# Design review: a nanobody against an archaeal DUF2551 domain

The surface covered by this nanobody is mostly helical, with a short loop at one edge and a few residues near the end of the chain at another. It belongs to the DUF2551 domain-containing protein from Archaea. The structures and the binding outcomes below were all computed; none was measured.

Target sequence: MEPLRLRIKRRLEVYLELDIDGIRKFVINILLELKKVTVDMLYREINKKFKVSYSAVASTLGYIHSKLGILHAFKESYKTPTVYSLKEEYVDLIKSALVNKKPISIS

Starting nanobody: QVQLQESGGGLVQPGGSLRLSCAASGTIDDDSALGWYRQAPGKERELVASILGPDDTKYAESVEGRFTISRDNVKNTLYLQMNSLKPEDTAMYYCRDYFRESWGQGTQVTVSS

A model of the two together, with the target as the first chain:
């Protein structure tokens, strides 16, 4: 496994491991289902099950994009919202991390 | 590897406050993934609070609203401010750096009348 992919795997696993309230797992599943999302779309989907502020949703998406590095970000123009989509090369890694549900570090 | 050392525990009355510190021998910054755990006698170690990225904090329901996790990137120190302490908060408290896979040795918090 290449170094970048191994780093992404480790960060994704920690991200989900620390998901005390389950919101992070819910978000990642939405990204897998919808393929392309904006902050507005994610906000609406999350708030069907959780009560989360718009700013918290934006921060979550920003973290997944810039720190986990598993999203493409695209703006059609400066007036349109950023559209996020999962990088195809990491979809298998993401699905594997979701199946490996742990609070392993709690023990 | 990074070494972690907790401090600030002690004996306190119910309703009191304590501030725990976790000093790291290496860098703690916005790219760190950090948490506080606690373990009461005869119980499993449980995650109490975590901080990921600049300010993405999460808390166990049992402490939400009473405890605050924070980080000082200049001092390379993680904090846990514990207010409105209850006897049920009595435990050994540990800090963890997830990416460096490090644990502290713990600091005892005892809440009793």
């Amino acid at each position: 496994m290449e170094p970048l992919r191994l780093r992404i795997k480790r960060r994704l696993e920690v991200y989900l491991e620390l998901d005390i309230d389950g919101i992070r797992k819910f978000v990642i599943n939405i990204l897998l289902e919808l393929k392309k999302v904006t902050v507005d779309m994610l906000y609406r989907e999350i708030n069907k099950k959780f009560k989360v502020s718009y700013s918290a949703v934006a921060s979550t998406l920003g973290y997944i994009h810039s720190k986990l590095g598993i999203l493409h970000a695209f703006k059609e123009s400066y007036k349109t919202p950023t559209v996020y989509s999962l990088k195809e090369e990491y979809v298998d890694l993401i699905k594997s991390a979701l199946v490996n549900k742990k609070p392993i570090s709690i023990s | 590897q990074v070494q972690l050392q907790e401090s600030g525990g002690g004996l306190v009355q119910p309703g009191g406050s304590l501030r725990l510190s976790c000093a790291a021998s290496g860098t703690i910054d916005d790219d760190s993934a950090l948490g506080w755990y606690r373990q009461a006698p005869g119980k499993e170690r449980e995650l109490v609070a975590s901080i990921l990225g600049p300010d993405d904090t999460k808390y166990a329901e049992s402490v939400e609203g009473r405890f605050t996790i924070s980080r000082d990137n200049v001092k390379n120190t993680l904090y846990l401010q514990m207010n409105s302490l209850k006897p049920e908060d009595t435990a050994m408290y540990y800090c963890r750096d997830y990416f460096r896979e490090s644990w502290g040795q713990g600091t005892q918090v005892t809440v009793s009348s």

Residues are numbered sequentially along each chain. The target surface mixes positive charge (R10, R11, R24, K67) with greasy and aromatic patches (V14, Y15, L18, Y63). Its loop adds D19, I20 and D21.

In the starting model, the binder's D31 in CDR1 paired with target R11, and D56 in CDR2 with target R24. K58 formed a salt bridge with target D21 but sat close to the like-charged R24. L52 packed against Y15 and Y63, while S50 and framework residue L47 covered L18. In CDR3, Y98 lay against V14, E17 and L18, and F99 against R11 and V14.

## Step 1: D31W + D56E + Y59N

This set changed one CDR1 residue and two in CDR2, D31W + D56E + Y59N, and was predicted to be strongly damaging. The baseline stayed as it was. D31 and D56 had each formed a salt bridge with a target arginine, while Y59 only brushed I20. The model gave no reliable placement for the variant, so its new contacts cannot be read. One plausible factor is that tryptophan at 31 lacks the negative charge that suited R11.

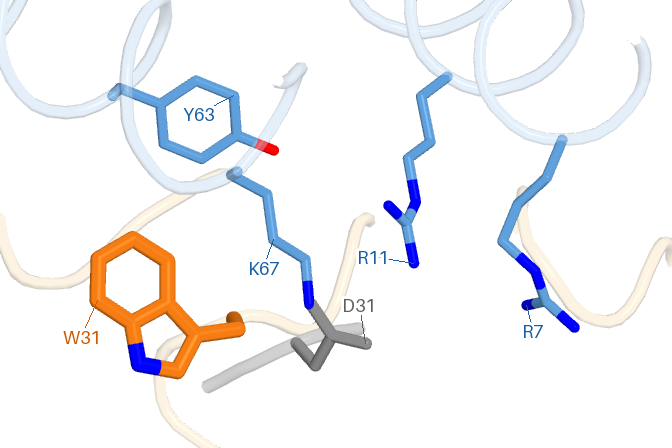
Close-up of D31W, with the old side chain in gray, the new one in orange and target residues R7, R11, Y63 and K67 in blue. Each close-up shows one of several predicted models, with close polar atoms joined by dashes; the text goes by what most predictions agree on, which may be fewer bonds.

## Step 2: L52M + F99E

With L52M in CDR2 and F99E in CDR3, the variant was expected to be a much weaker binder, and the baseline was kept. L52 had packed on Y15 and Y63, and F99 on R11 and V14. Again the model found no dependable pose. Glutamate could in principle attract R11, but it is a poor match for greasy V14, which may have contributed.

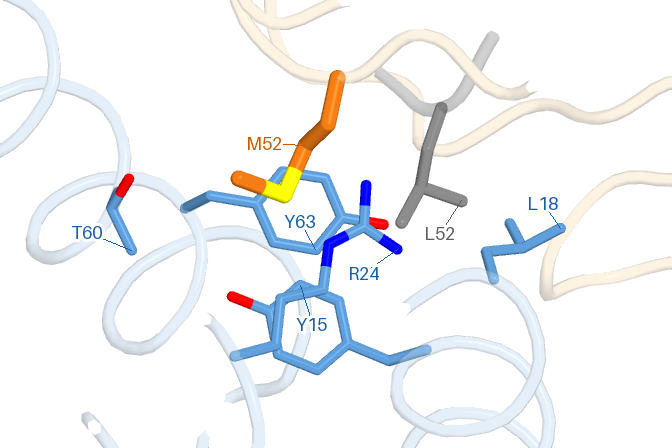
Close-up of L52M near target residues Y15, L18, R24, T60 and Y63.

## Step 3: D56N + F99Y + E101D

For D56N + F99Y + E101D, predicted binding was improved, and all three mutations entered the baseline. The gain came even though D56's salt bridge with R24 disappeared: N56 made only marginal contact with R24 and Y63. Y99 kept the packing on R11 and V14, and position 101 had no steady contact before or after. L52 additionally reached L18. These contacts do not explain the improvement, and the three mutations cannot be separated.

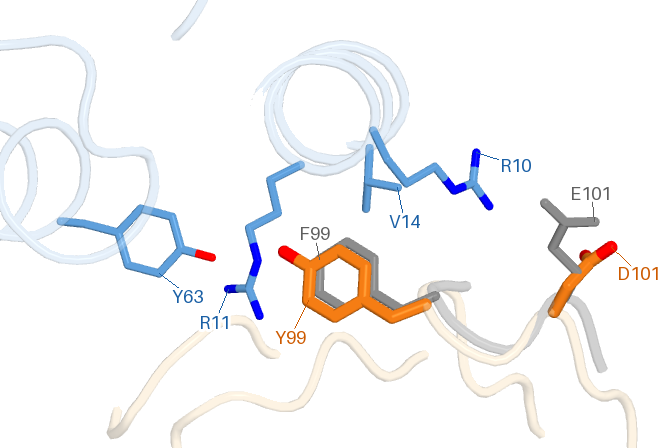
Close-up of F99Y and E101D near target residues R10, R11, V14 and Y63.

## Step 4: K58S + Y99F

The pair K58S + Y99F was predicted to bind more weakly, so neither mutation was carried forward. K58 had paired with D21 while crowding R24. S58 instead used its side chain to hydrogen-bond to I20's backbone and to D21, and it packed on I20. S50 gained a hydrogen bond to L18's backbone, and N56's backbone gained one to R24. F99 kept Y99's packing on R11 and V14. On contacts alone the variant looks no poorer; the lost tyrosine hydroxyl is one possible cause.

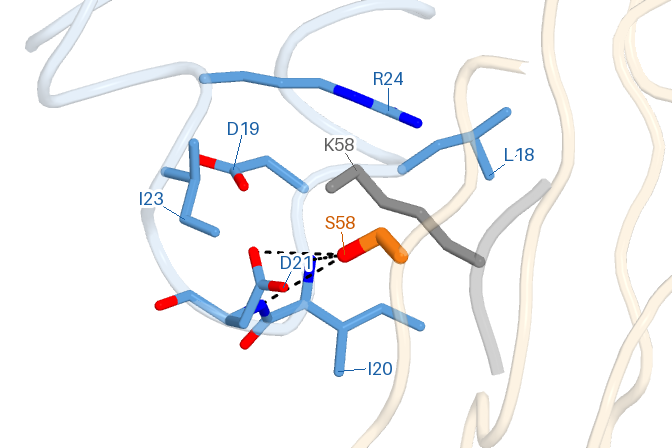
Close-up of K58S near target residues L18, D19, I20, D21, I23 and R24.

## Step 5: G53L + Y59F + R96Y

Combining G53L + Y59F in CDR2 with R96Y in CDR3 was predicted to be harmful, and the baseline did not change. R96 had formed a salt bridge with E17 while lying near like-charged R10. Y96 packed on I104 instead, as did Y98. L53 only grazed Y63 and K67, F59 touched I20 as lightly as Y59 had, and L52 lost L18. Giving up the charge pair with E17 may have cost more than the new packing returned.

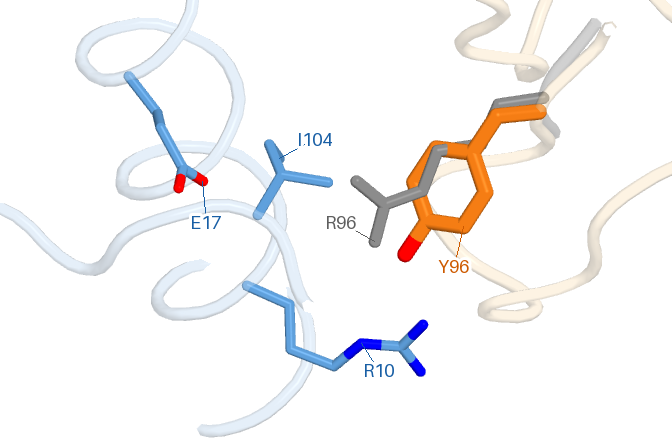
Close-up of R96Y near target residues R10, E17 and I104.

## Step 6: L52V + K58S

K58S returned, this time beside L52V, and the pair was predicted to be advantageous. Both mutations joined the baseline. V52 still packed on Y15 and Y63 but gave up L18. S58's side chain hydrogen-bonded to the backbone of I20 and D21 and to D21 itself. S50 again bonded to L18's backbone, while N56 gained a backbone bond to R24 and another hydrogen bond to T60. Replacing a lysine near R24 with a small polar residue plausibly helped, but L52V may share the credit.

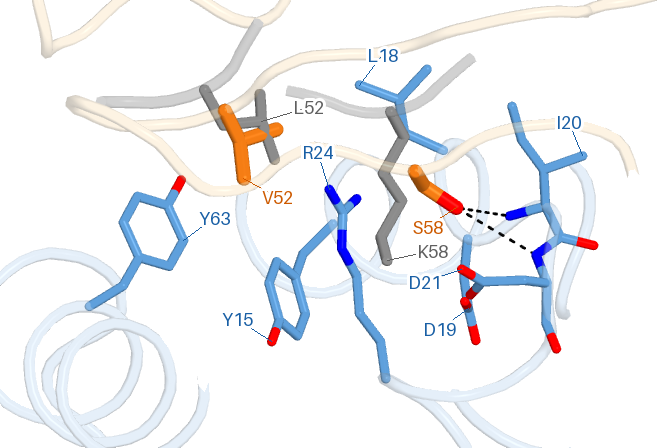
Close-up of K58S and L52V near target residues Y15, L18, D19, I20, D21, R24 and Y63.

## Step 7: V52Y + T57W + Y98V

The variant carrying V52Y + T57W + Y98V was expected to be a far weaker binder, and it was set aside. Y52 packed more widely than V52, adding V14 and L18 to Y15 and Y63. W57 touched R24 no more firmly than T57 had. V98 kept the backbone hydrogen bond to R10 and the packing on V14 and L18, but lost E17. The smaller, non-aromatic side chain at 98 may have been a cost, though the extra packing elsewhere leaves the result only partly explained.

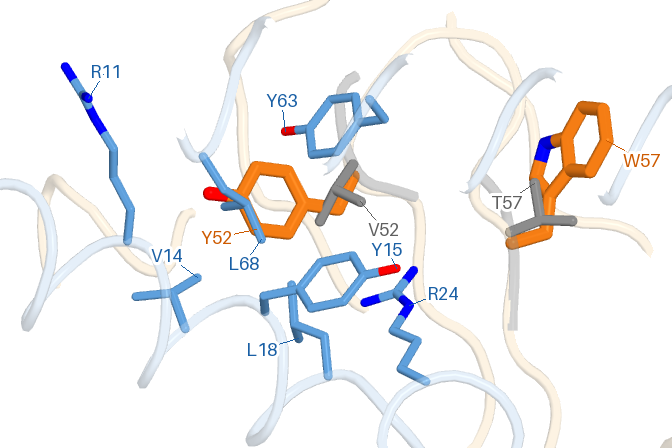
Close-up of V52Y and T57W near target residues R11, V14, Y15, L18, R24, Y63 and L68.

## Step 8: T57G + S58Y

Predicted binding was sharply reduced by T57G + S58Y, so the baseline held. T57 had made only slight contact with R24, but S58 held hydrogen bonds to the backbone of I20 and D21 and to D21 itself. No trustworthy pose emerged for the variant. Tyrosine is much larger than serine and may not fit where those compact bonds formed.

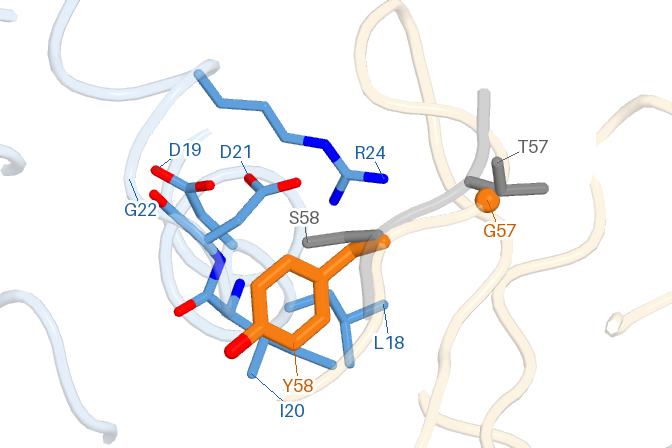
Close-up of S58Y and T57G, laid onto the earlier design's pose, near target residues L18, D19, I20, D21, G22 and R24.

## Step 9: D30G + A33I + Y99M

Two CDR1 mutations and one in CDR3, D30G + A33I + Y99M, were together predicted to be severely damaging. The baseline was retained. D30 had brushed K67, A33 had lightly touched V14 and L18, and Y99 had packed on R11 and V14. The variant's placement was too uncertain to interpret. Methionine can fill greasy space but lacks tyrosine's aromatic ring and hydroxyl, a possible part of the loss.

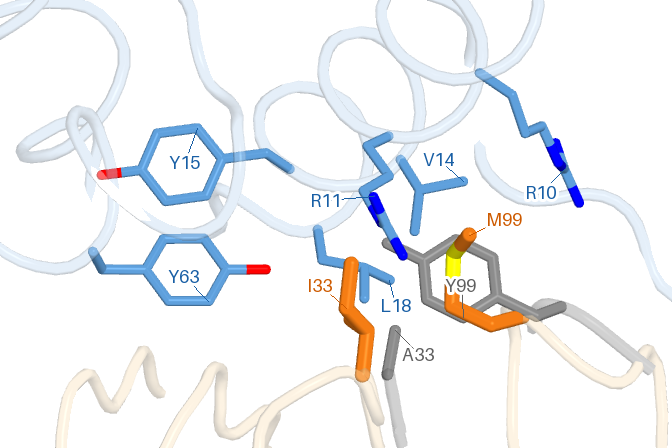
Close-up of Y99M and A33I near target residues R10, R11, V14, Y15, L18 and Y63.

## Step 10: T57D + S58Q + Y98M

T57D + S58Q + Y98M was predicted to bind much more weakly, and none of it was kept. Yet Q58 retained hydrogen bonds to the backbone of I20 and D21, added one to D19, and packed on all three loop residues. M98 preserved every contact of Y98. D57 had no steady contact, and N56 lost its bond to T60. That last loss may matter, but the contacts do not account for so large a drop.

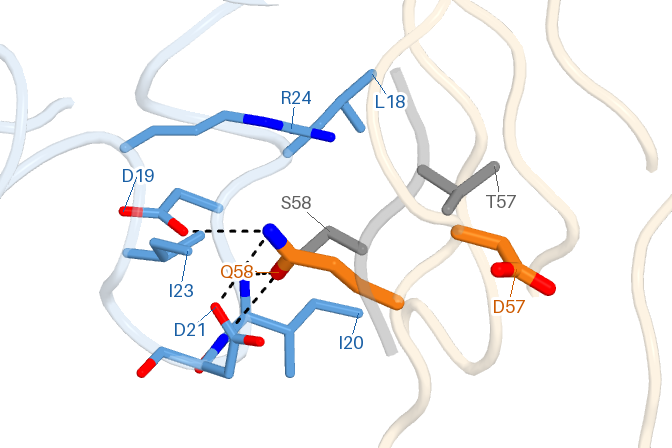
Close-up of S58Q and T57D near target residues L18, D19, I20, D21, I23 and R24.

## Step 11: P54L + D55N

The neighboring CDR2 mutations P54L + D55N were predicted to be helpful, and both became part of the baseline. Position 54 had no steady contact with the target as either proline or leucine. D55 had hydrogen-bonded to S59, and N55 did the same. Asparagine thus kept the bond without the negative charge, but nothing in the contacts shows why binding should improve or which mutation was responsible.

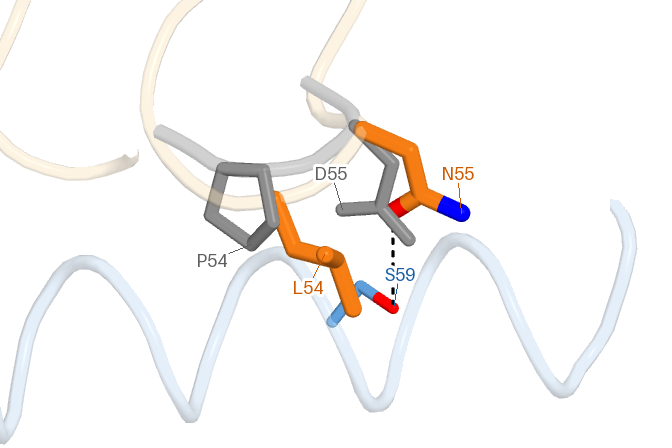
Close-up of D55N and P54L near target residue S59.

## Step 12: S58Q + Y99F

S58Q + Y99F was expected to be a weaker binder, leaving the baseline in place. Q58 again bonded to D19, D21 and the backbone of I20 and D21, and F99 again packed on R11 and V14. Elsewhere, S50 lost its bond to L18's backbone and N56's backbone lost R24, while D31 gained a salt bridge with R11. Glutamine's greater length may have disturbed the neighboring CDR2 bonds, though Y99F could also have contributed.

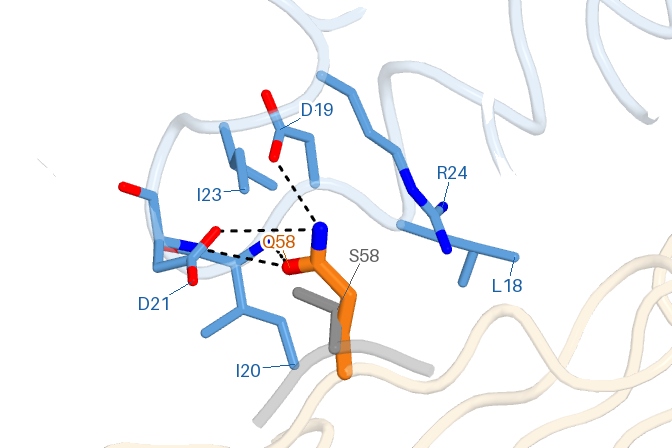
Close-up of S58Q near target residues L18, D19, I20, D21, I23 and R24.

## Step 13: A33W + N56L + R96K

The combination A33W + N56L + R96K was predicted to be very harmful, and the baseline was unchanged. W33 packed on R11, V14 and L18 and bonded to Y63, but Y99 lost R11 and V14. L56 kept the backbone bond to R24, yet its greasy side chain could not replace N56's hydrogen bonds to T60 and to the backbone of S59 and T60. N55 also lost S59, and K96 made no steady contact. The lost polar bonding at 56 is a likely contributor.

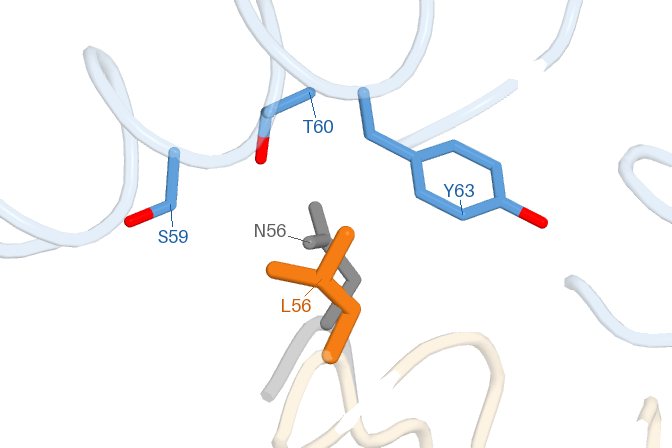
Close-up of N56L near target residues S59, T60 and Y63.

## Step 14: Y59N + Y99W

For Y59N + Y99W, predicted binding was greatly reduced, and the baseline stood. W99 packed on R10 as well as R11 and V14, so contact at that position actually grew. N59 touched I20 and D21 as faintly as Y59 had. D31 exchanged its salt bridge with K67 for one with R11. Tryptophan's extra bulk may have strained the fit, but the listed contacts do not demonstrate it.

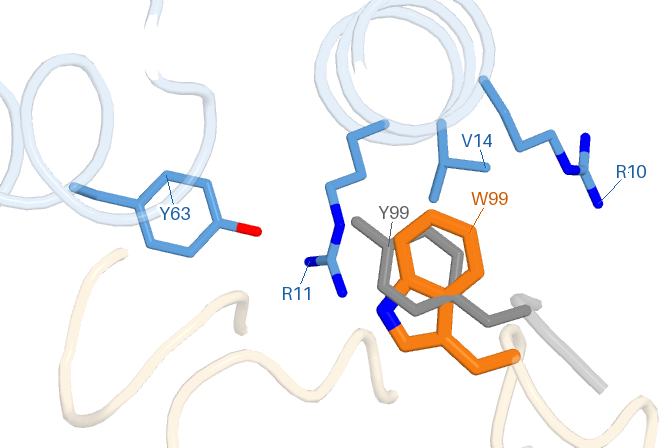
Close-up of Y99W near target residues R10, R11, V14 and Y63.

## Step 15: N56Y + Y59W + Y98H

N56Y + Y59W + Y98H was predicted to be strongly damaging and was not adopted. Y56 packed on S59 and Y63 and kept its bonds to R24 and S59's backbone, but lost those involving T60. H98 no longer packed on E17. N55 lost S59, and S58 lost its bond to D21 itself. The shared theme is polar contact given up for bulk, a plausible but unproven cause.

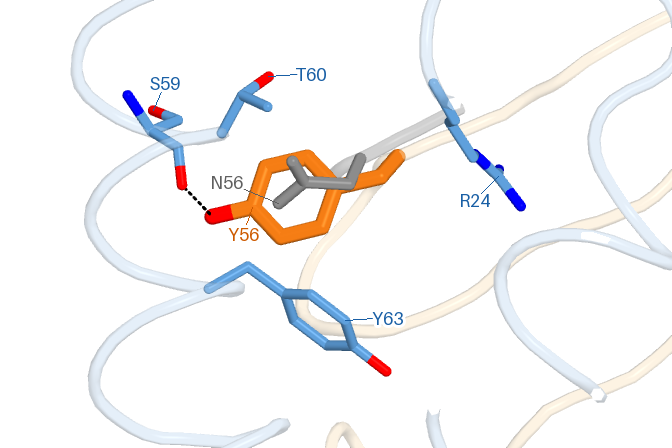
Close-up of N56Y near target residues R24, S59, T60 and Y63.

## Step 16: D30Y + S58K

With D30Y in CDR1 and S58K in CDR2, the design was expected to bind far more weakly, so the baseline persisted. K58 restored the salt bridge with D21, but also the crowding against R24. S50 lost its bond to L18's backbone, and N56 lost T60. Y30 packed on K67, while D31 left K67 for R7 and R11. Positive charge near R24 is a reasonable suspect, with D30Y a possible partner in the loss.

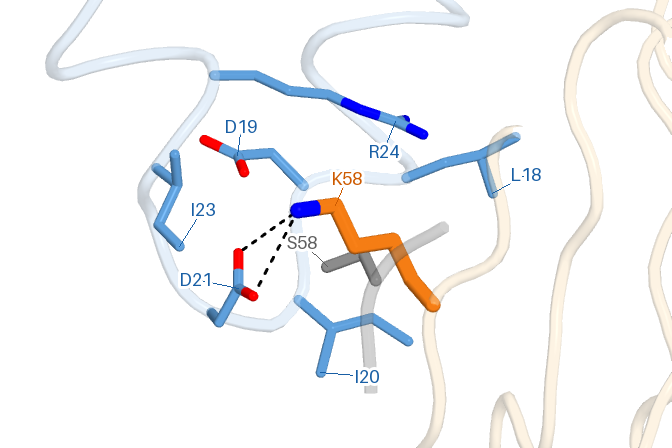
Close-up of S58K near target residues L18, D19, I20, D21, I23 and R24.

## Step 17: N56S + D101E

N56S + D101E was predicted to be harmful, and the baseline was kept. S56 retained only the backbone bond to R24, losing the bonds to T60 and to the backbone of S59 and T60. N55 also lost S59. E101 held the same salt bridge with R10 as D101. Serine's shorter side chain may therefore explain part of the decline.

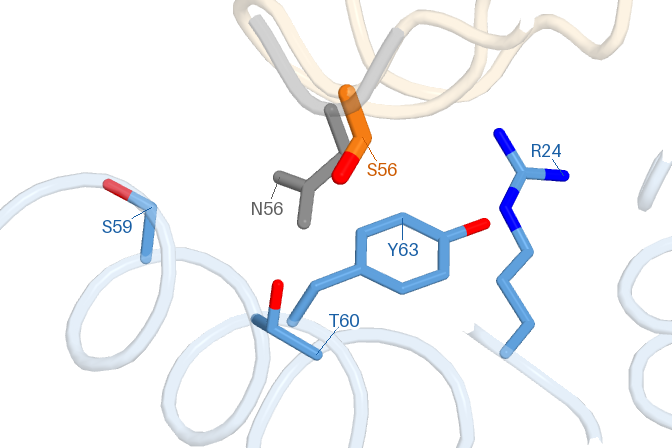
Close-up of N56S near target residues R24, S59, T60 and Y63.

## Step 18: G53D + D101N

Predicted binding was reduced by G53D + D101N, and neither mutation was carried forward. D53 gained packing on Y63, but neutral N101 lost D101's salt bridge with R10. N56 also lost its bond to T60, while D31 gained R11. The missing charge at 101 is a plausible cause, though G53D was not tested separately.

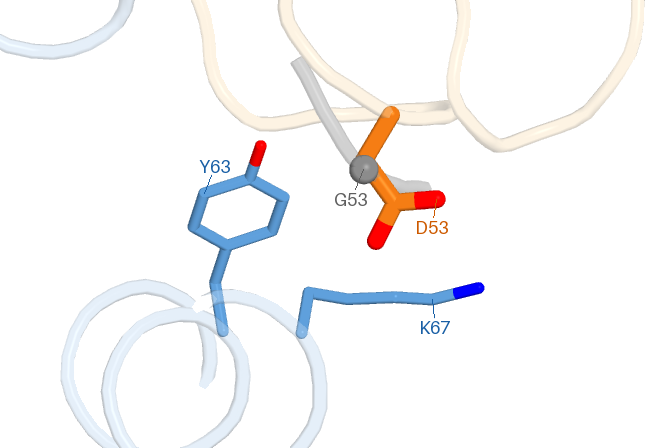
Close-up of G53D near target residues Y63 and K67.

## Step 19: D31W + N56W

The two tryptophans of D31W + N56W were predicted to be severely damaging, and the baseline remained. W31 packed on Y63, S66 and K67 but gave up D31's salt bridge with K67. W56 spread over target residues I23, R24, V27, A56, V57 and T60, yet lost N56's side-chain hydrogen bonds. Broad aromatic packing apparently did not compensate for the lost charge and polar bonding.

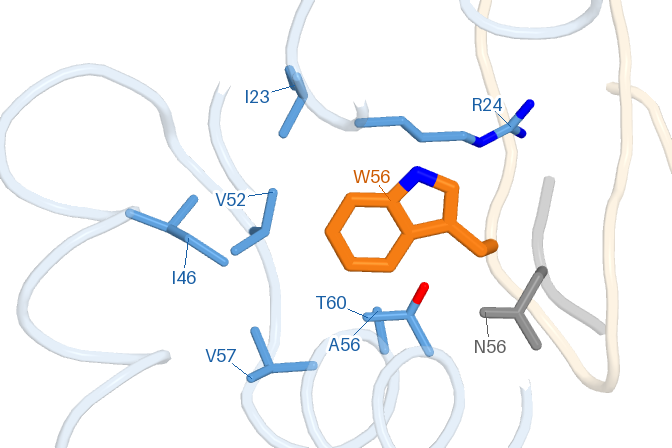
Close-up of N56W near target residues I23, R24, I46, V52, A56, V57 and T60.

## The resulting design

The best design is the baseline set at step 11. It carries L52V, P54L, D55N, D56N, K58S, F99Y and E101D, and is predicted to bind far more tightly than the start.

Final nanobody: QVQLQESGGGLVQPGGSLRLSCAASGTIDDDSALGWYRQAPGKERELVASIVGLNNTSYAESVEGRFTISRDNVKNTLYLQMNSLKPEDTAMYYCRDYYRDSWGQGTQVTVSS

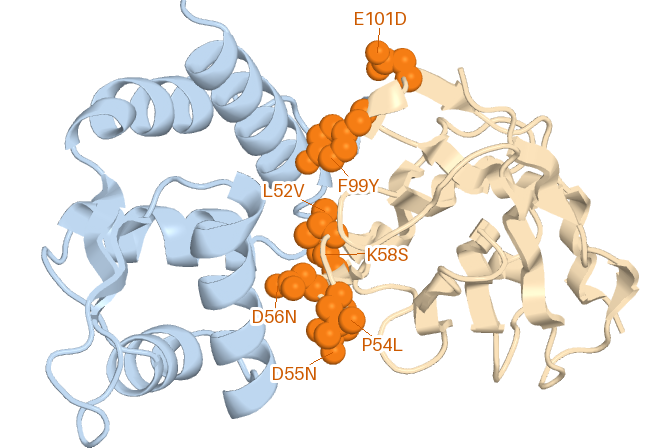
The whole final complex, with the target in pale blue, the binder in pale orange and the side chains that differ from the start as orange spheres.

## What this target wants from a binder

The predictions favor compact polar side chains in CDR2. At 56, asparagine suits S59, T60 and R24; leucine, tyrosine, serine and tryptophan all appeared in weaker variants, always with other mutations. At 58, serine suits I20 and D21. Lysine invites repulsion from R24, while glutamine and tyrosine also fared worse in combination. Keep S50 for L18's backbone and N55 for S59.

Valine at 52 fits beside Y15 and Y63; greater bulk there came with a large predicted loss. In CDR3, keep tyrosine at 98 and 99 to cover V14, with Y98 also reaching L18 and Y99 reaching R11. Phenylalanine at 99 kept the packing but twice appeared in weaker pairs.

Acidic residues suit the positive rim: D31 for K67 or R11, and D101 for R10. Avoid tryptophan at 31 and neutral asparagine at 101. Leave A33 small and G53 alone, since their replacements accompanied losses. Above all, more packing did not reliably mean better predicted binding here. Because every step combined mutations, these remain preferences, not isolated effects.